# Side-chain replacements in a minibinder against HapK

Target, the REDY-like protein HapK from Pseudomonadota: MPKFLLIAINGPTDGEGDEAAYNEWYDQVHAVDLMSVEGARSVRRFKVEAQNRIDKPYVNVTEIEGESAEAVMKELAEKASTFSDKIDRSSSVFILGREITKSV

Starting design, a 90-residue helical minibinder: NENEERNLQVMMEMFQAYLEVVSAANRVMKDPGNEKALEKFESVVEKLVEYAEKVEESGSSNFVPAFFMPLAEKVEELVEKAVEKYEAQQ

Structure prediction before any mutation:
């Protein structure tokens, strides 16, 4: 089964307390919703310590198995109504990459 | 192939546009009197409409409409909720 990474680079909206609310929601709700996507295998979150082009504070890496990129996107779309509540989407980045390195 | 790559790019753009609408609608509903939030909401809805027009112009087949229709239905719901909440502030 092909394996993909969904990489999301974003951050909270710009209100007082919004960062804490974003992280709590992300960890308690969004990560769980992402793991409910068909084929999802892991969700890992990172705080950005250094960057040179994408000025956003958090990275999420979601490992998803699926038959194709289109199949993965369809599964994500079916869950999309649950994804976005606390994220400032105006300059968010997401990437869907297919694994091309053979596993050992 | 080129058709598969083009369909995927359209799906990614529609997905991103949908998420922007959801986020902006939620912000309007939390603070209905915020003119900046309303302007952002209108902007992202216009962007989504532009992508829908591109889908029609591309002549994309049954696959893209099937992906798009659930998102469009949800966007209509969010627009109605956001407008209703804003008008309640009038």
């Amino acid at each position: 089964m092909p394996k993909f990474l969904l990489i999301a680079i974003n951050g909270p909206t710009d209100g007082e307390g919004d960062e804490a609310a974003y992280n709590e929601w992300y960890d308690q709700v969004h990560a769980v919703d992402l793991m409910s996507v068909e084929g999802a295998r892991s969700v890992r979150r990172f705080k950005v310590e250094a960057q040179n082009r994408i000025d956003k504070p958090y990275v999420n890496v979601t490992e998803i198995e699926g038959e194709s990129a289109e199949a993965v996107m369809k599964e994500l779309a079916e869950k999309a109504s649950t994804f976005s509540d606390k994220i400032d989407r105006s300059s968010s980045v997401f990437i869907l990459g297919r694994e091309i390195t053979k596993s050992v | 192939n080129e058709n598969e790559e083009r369909n995927l790019q359209v799906m990614m753009e529609m997905f991103q546009a949908y998420l922007e609408v959801v986020s902006a609608a939620n912000r309007v509903m939390k603070d209905p009197g915020n003119e900046k939030a309303l302007e952002k909401f209108e902007s992202v809805v216009e962007k989504l409409v532009e992508y829908a027009e591109k889908v029609e112009e591309s002549g994309s087949s049954n696959f893209v409409p099937a992906f798009f229709m659930p998102l469009a239905e949800k966007v209509e719901e969010l627009v109605e909720k956001a407008v209703e909440k804003y008008e309640a502030q009038q």

The site comprised a target helix running through Ala69, Met73, Ala77 and Ser81, a loop from Phe83 to Ser92, and a strand bearing Phe94. Along the binder's first helix, Leu8, Met11, Met12 and Phe15 surrounded target Met73, while Gln16, Ser23 and Asn26 formed hydrogen bonds with the target loop. The binder's third helix also met the target helix.

All structures and outcomes described here were computed, so they are predictions of binding and not measurements. Each variant carried replacements in the binder and was compared with the reference, the best design up to that point.

## Replacing Glu4

With leucine in place of Glu4, predicted binding was essentially unchanged, and the starting design remained the reference. The glutamate, early in the first helix, had only grazed target Glu70. Leucine rested against that residue and removed a like charge, but this peripheral contact apparently mattered little.

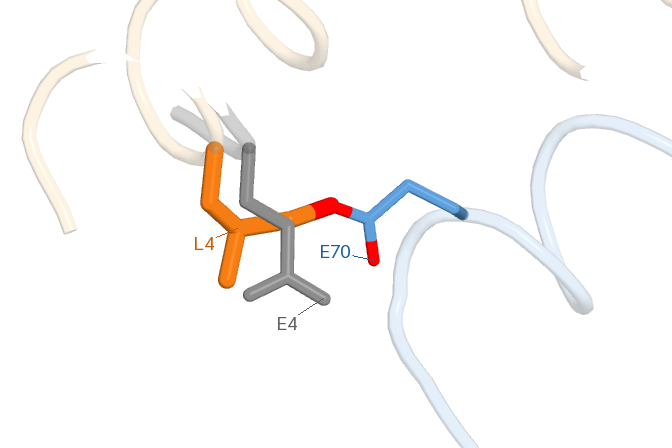
Leucine (new side chain, orange) in place of Glu4 (old side chain, gray), with target Glu70 (blue). Dashes in these pictures mark polar contacts in a single prediction; a bond that most other predictions lack is treated as absent in the text.

## Replacing Asn7 and Met12

Arginine in place of Asn7 and phenylalanine in place of Met12 scored level with the reference and were not kept. Arg7 turned a marginal contact with target Glu70 into a salt bridge, and Phe12 reached beyond target Met73 and Phe94 to Ile95 and Leu96. Losses elsewhere, including the hydrogen bond from binder Gln16 to the target Arg89 backbone, may have offset these gains.

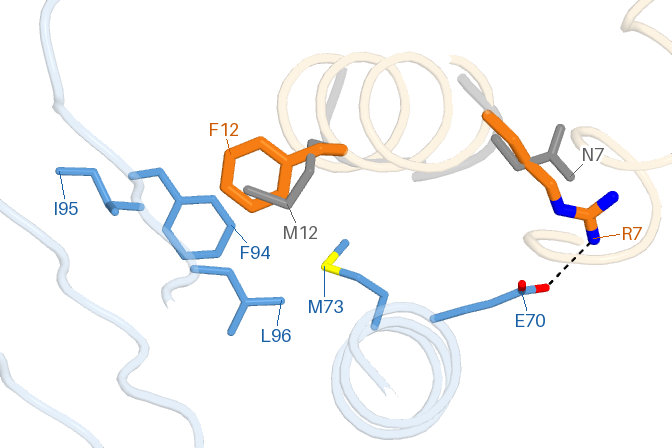
Phenylalanine in place of Met12 and arginine in place of Asn7, with target Glu70, Met73, Phe94, Ile95 and Leu96.

## Replacing Arg27

Histidine in place of Arg27 made no appreciable difference to the ranking, so the reference stood. Late in the first helix, the arginine had brushed target Thr13 and Asp14, whereas histidine found no lasting partner. Those faint contacts therefore seemed dispensable.

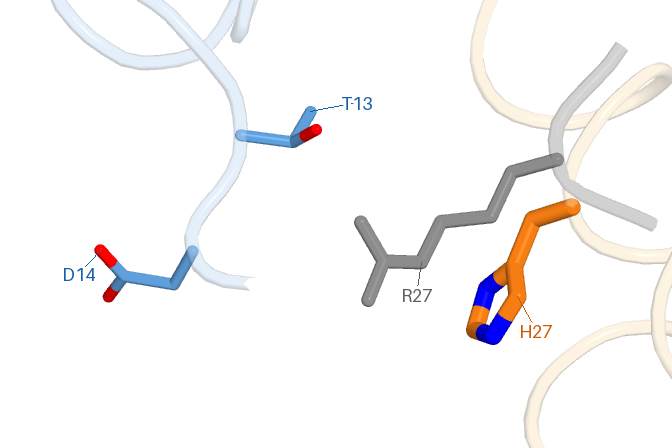
Histidine in place of Arg27, with target Thr13 and Asp14.

## Replacing Glu4, Asn7, Phe15 and Glu20

This variant had lysine in place of Glu4, phenylalanine in place of Asn7, histidine in place of Phe15 and aspartate in place of Glu20. It ranked worse and was discarded. No reliable bound arrangement was found. Phe15 had sat among target Met73, Ala77, Ala80, Phe83 and Phe94, a nonpolar setting probably unsuited to histidine, although the other replacements could have contributed.

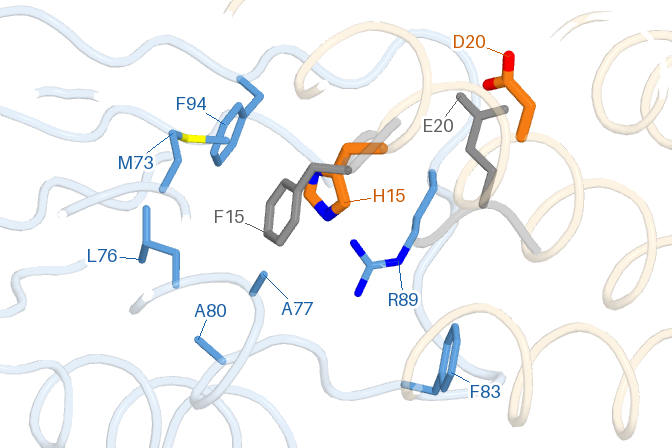
Histidine in place of Phe15 and aspartate in place of Glu20, with target residues including Met73, Ala77, Arg89 and Phe94.

## Replacing Phe63

Tyrosine in place of Phe63 left predicted binding about the same and was not adopted. The phenylalanine, in the third helix, had leaned on target Glu70. Tyrosine held no steady contact, suggesting that this packing contributed little.

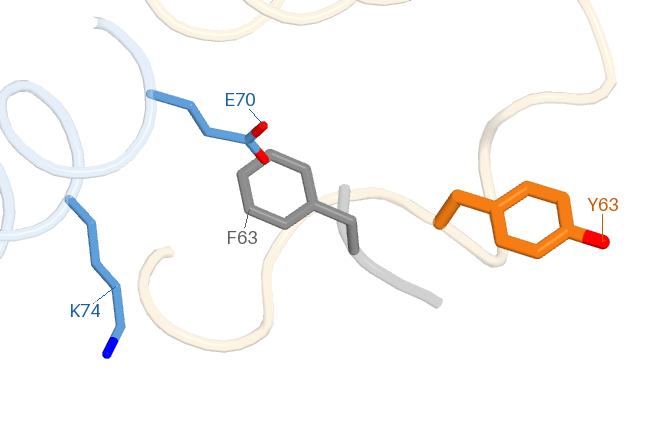
Tyrosine in place of Phe63, with target Glu70 and Lys74.

## Replacing Leu19

With proline in place of Leu19, predicted binding was weaker, and the reference was retained. Leucine had lain against target Ser84 and Arg89, but the variant could not be placed with confidence. Proline lacks the backbone amide hydrogen that a helix relies on, so it may have distorted the first helix as well as removing those contacts.

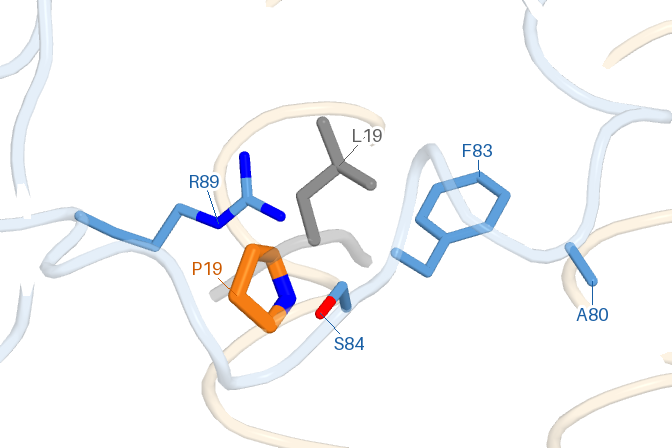
Proline in place of Leu19, with target Ala80, Phe83, Ser84 and Arg89.

## Replacing Leu8 and Leu19

The variant with tyrosine in place of both Leu8 and Leu19 scored below the reference and was set aside. Its position on the target was uncertain. Leu8 had touched target Ala69 and Met73, and Leu19 the target loop. Either space may have been too tight for a rigid ring.

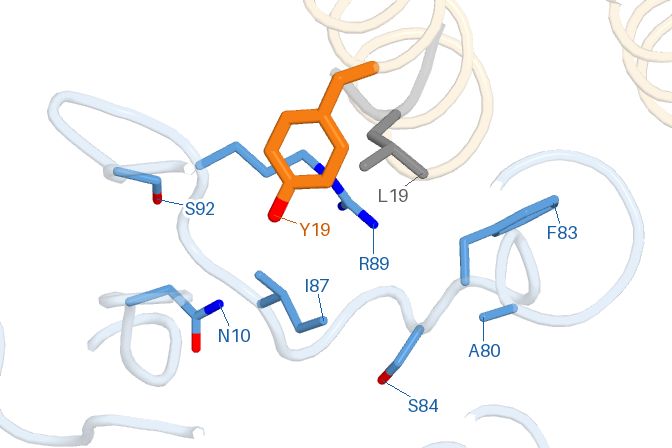
Tyrosine in place of Leu19, with target residues including Phe83, Ser84, Ile87 and Arg89.

## Replacing Pro70 and Glu84

Glycine in place of Pro70, together with alanine in place of Glu84, ranked better and gave a new reference. Neither third-helix position held a target contact before or after. Elsewhere, binder Val22 met target Ser81, binder Phe68 met target Ala77, and binder Lys30 formed a salt bridge with target Asp85, while Phe15 and Glu20 of the binder lost some packing. Removing a helical proline may have let the binder settle differently, but the two replacements were not tested separately.

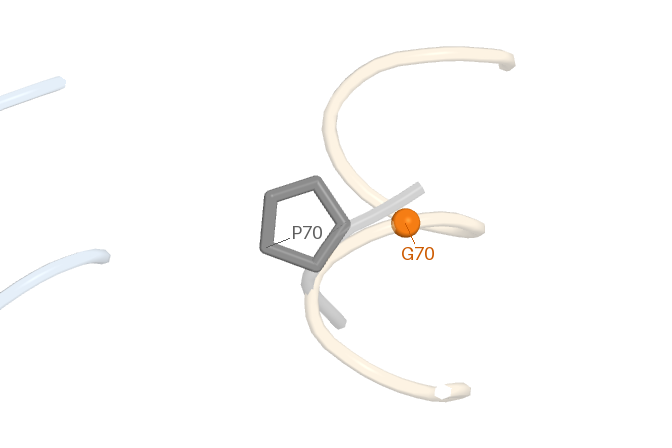
Glycine in place of Pro70, with no target residue near enough to be drawn.

## Replacing Phe15, Gln16, Tyr18 and Lys30

Valine in place of Phe15, aspartate in place of Gln16, isoleucine in place of Tyr18 and arginine in place of Lys30 were tried together. Predicted binding was far weaker, and none was kept. No dependable complex emerged. The old residues had supplied nonpolar packing, a hydrogen bond to the target Arg89 backbone and the salt bridge to target Asp85. One plausible cause was that valine could not span target Met73, Leu76, Ala77 and Phe94 as the ring had.

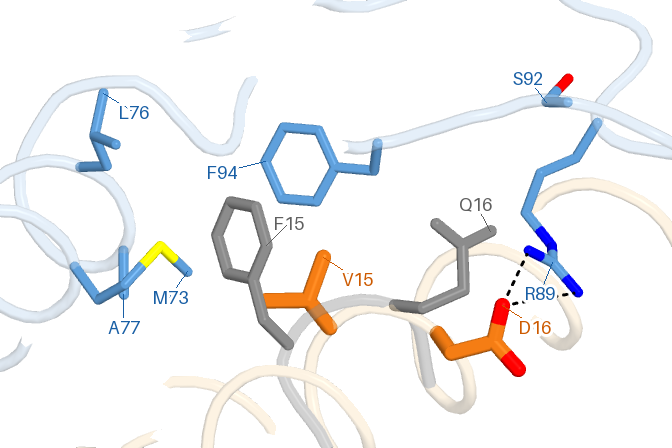
Valine in place of Phe15 and aspartate in place of Gln16, with target residues including Met73, Leu76, Arg89 and Phe94.

## Replacing Leu71

The variant with glutamate in place of Leu71 was expected to be a weaker binder and was dropped. From the third helix, leucine had covered target Ala77, which glutamate scarcely reached. A carboxylate was probably a poor partner for the alanine's methyl group, particularly with target Glu78 adjacent.

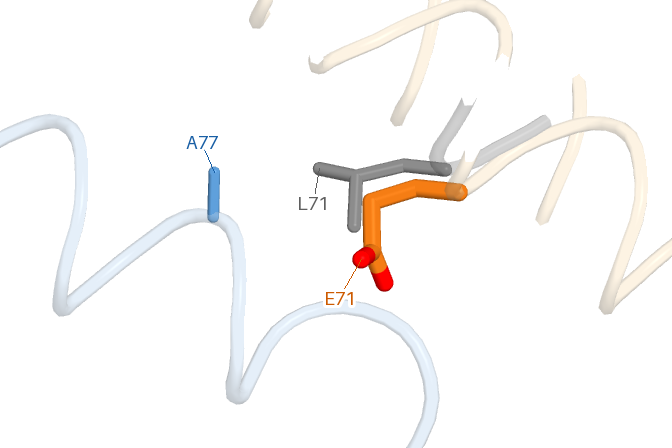
Glutamate in place of Leu71, with target Ala77.

## Replacing Tyr18

Leucine in place of Tyr18 strengthened predicted binding and was carried forward. The contact at this first-helix position moved from target Ala80 to Ala77, and binder Leu71 gained packing against target Glu78. A compact aliphatic side chain may have fitted this alanine-rich surface more closely than the long phenolic one.

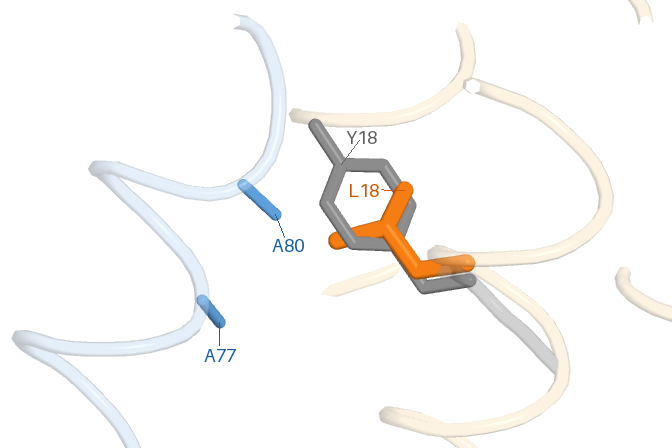
Leucine in place of Tyr18, with target Ala77 and Ala80.

## Replacing Phe15 and Leu19

With methionine in place of Phe15 and isoleucine in place of Leu19, the design ranked worse, leaving the reference unchanged. Met15 kept the contacts with target Met73, Leu76 and Ala77 and added Phe94, while position 19 traded target Phe94 for Phe83. However, binder Gln16 lost its hydrogen bond to the target Arg89 backbone, and binder Leu18 left target Ala77. Both new residues were hydrophobic, so shape seemed to matter as well.

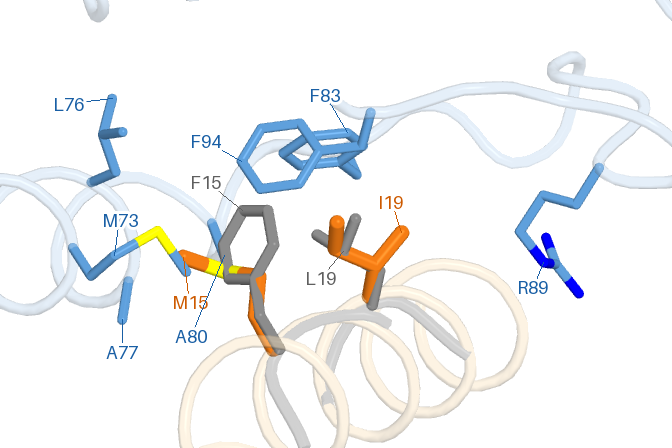
Methionine in place of Phe15 and isoleucine in place of Leu19, with target residues including Met73, Phe83, Arg89 and Phe94.

## Replacing Asn7, Glu20, Ala37 and Glu73

This variant combined arginine in place of Asn7, methionine in place of Glu20, and lysine in place of both Ala37 and Glu73. It scored above the reference and succeeded it. Arg7 formed a salt bridge with target Glu70, where asparagine had made no stable contact. Met20 lay along target Arg89 and Ser90, whereas glutamate had only skimmed the former. Neither lysine engaged the target steadily. No single replacement could be credited, and the same salt bridge had appeared earlier without a net gain.

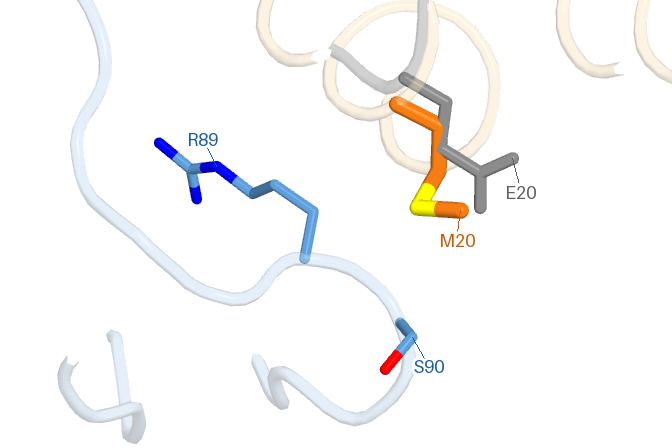
Methionine in place of Glu20, with target Arg89 and Ser90.

## Replacing Gln16 and Val22

Arginine in place of Gln16 and isoleucine in place of Val22 weakened predicted binding and were not retained. The hydrogen bond from position 16 shifted along the target backbone from Arg89 to Ser90. Ile22 touched target Ala80 as well as Ser81, but binder Asn26 lost its packing against target Ser84. Either larger side chain may have nudged the first helix out of its fit with the loop.

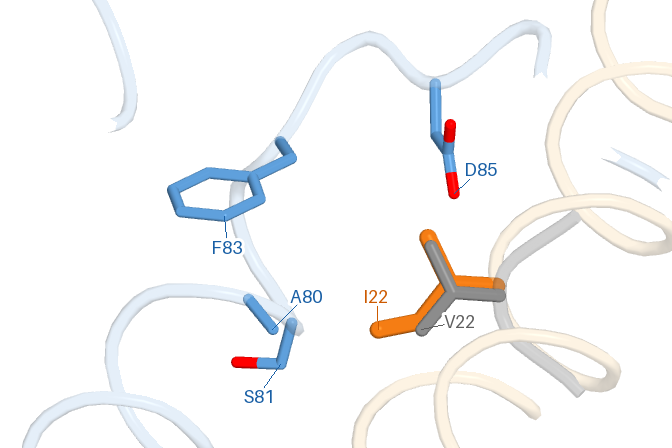
Isoleucine in place of Val22, with target Ala80, Ser81, Phe83 and Asp85.

## Replacing Met12, Leu19, Lys30 and Phe67

The variant with asparagine in place of Met12, glycine in place of Leu19, glutamate in place of Lys30 and alanine in place of Phe67 ranked far worse and was discarded. It had no well-defined binding mode. Met12 and Leu19 had both contacted target Phe94, and Phe67 had covered target Lys74, Ala77 and Glu78. Losing so much nonpolar surface probably outweighed any relief of the repulsion between binder Lys30 and target Lys86.

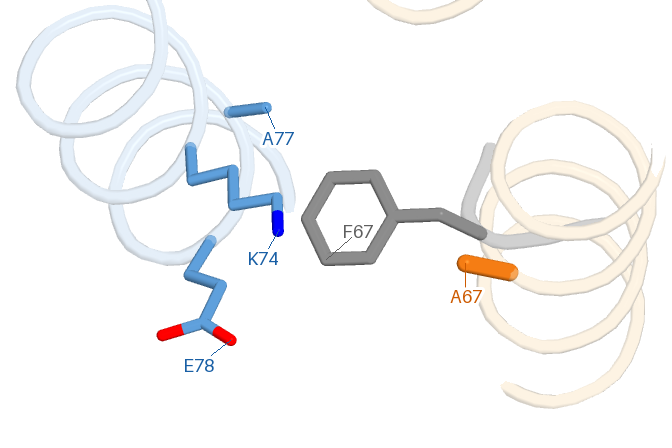
Alanine in place of Phe67, superimposed on the reference pose, with target Lys74, Ala77 and Glu78.

## Replacing Phe15, Ser61, Pro65 and Leu78

Tyrosine in place of Phe15, leucine in place of Ser61, valine in place of Pro65 and lysine in place of Leu78 were introduced together. The variant was expected to be a stronger binder and became the reference. Tyr15 preserved the ring's contacts with target Met73, Leu76, Ala77 and Phe94. Leu61, in a loop, and Val65, in the third helix, made no lasting target contact, and Lys78 only grazed target Ser81.

Elsewhere, binder Leu19 reached target Phe83 and binder Ser23 gained a hydrogen bond to the target Ile87 backbone, while binder Phe63 left target Glu70 and Lys74. Contacts at the replaced positions did not explain the gain, although removing another helical proline may have helped.

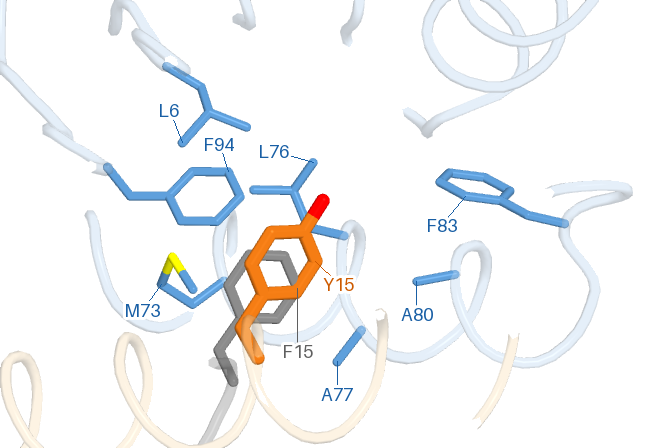
Tyrosine in place of Phe15, with target residues including Met73, Leu76, Ala77 and Phe94.

## The resulting design

That variant was the best overall. It ranked far better than the starting design, and its interface was predicted with confidence. Beyond its own replacements, it inherited Arg7, Leu18, Met20, Lys37, Gly70, Lys73 and Ala84.

Final sequence: NENEERRLQVMMEMYQALLMVVSAANRVMKDPGNEKKLEKFESVVEKLVEYAEKVEESGSLNFVVAFFMGLAKKVEEKVEKAVAKYEAQQ

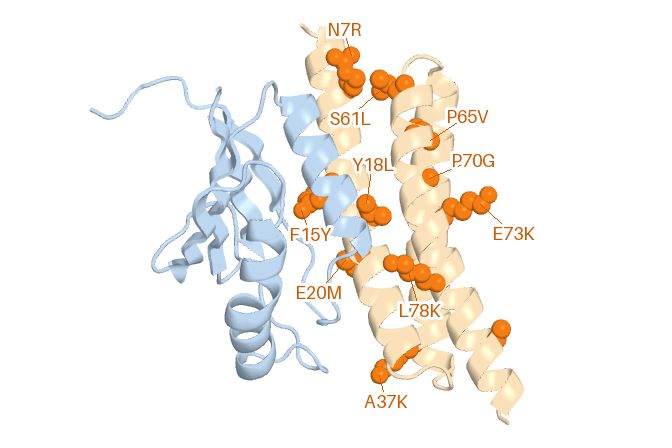
The final complex, with the target in pale blue, the binder in pale orange and the side chains that differ from the start as orange spheres.

## What the predictions favored against HapK

The predictions favored a nonpolar face on the binder's first helix, laid over target Met73, Ala77, Phe83 and Phe94. At its center was phenylalanine or tyrosine at position 15, flanked by Met11, Met12 and leucines at 18 and 19. Leucine at 18 was the only improvement shown by a single replacement. From the third helix, Phe67, Phe68 and Leu71 completed the cover over target Ala77.

Polar residues lined the edges. In the final model, binder Gln16, Ser23 and Asn26 formed hydrogen bonds with the target loop's backbone, and binder Arg7 and Lys37 paired with target Glu70 and Glu16, respectively, although the separate value of these contacts was not established.

The predictions disfavored glutamate at binder position 71 and proline at 19, and both variants that removed a third-helix proline ranked better. On the less direct evidence of combined replacements, they also argued against histidine, valine or methionine at 15, against tyrosine, isoleucine or glycine at 19, against enlarging Gln16 and Val22 together, and against stripping nonpolar bulk from positions 12 and 67.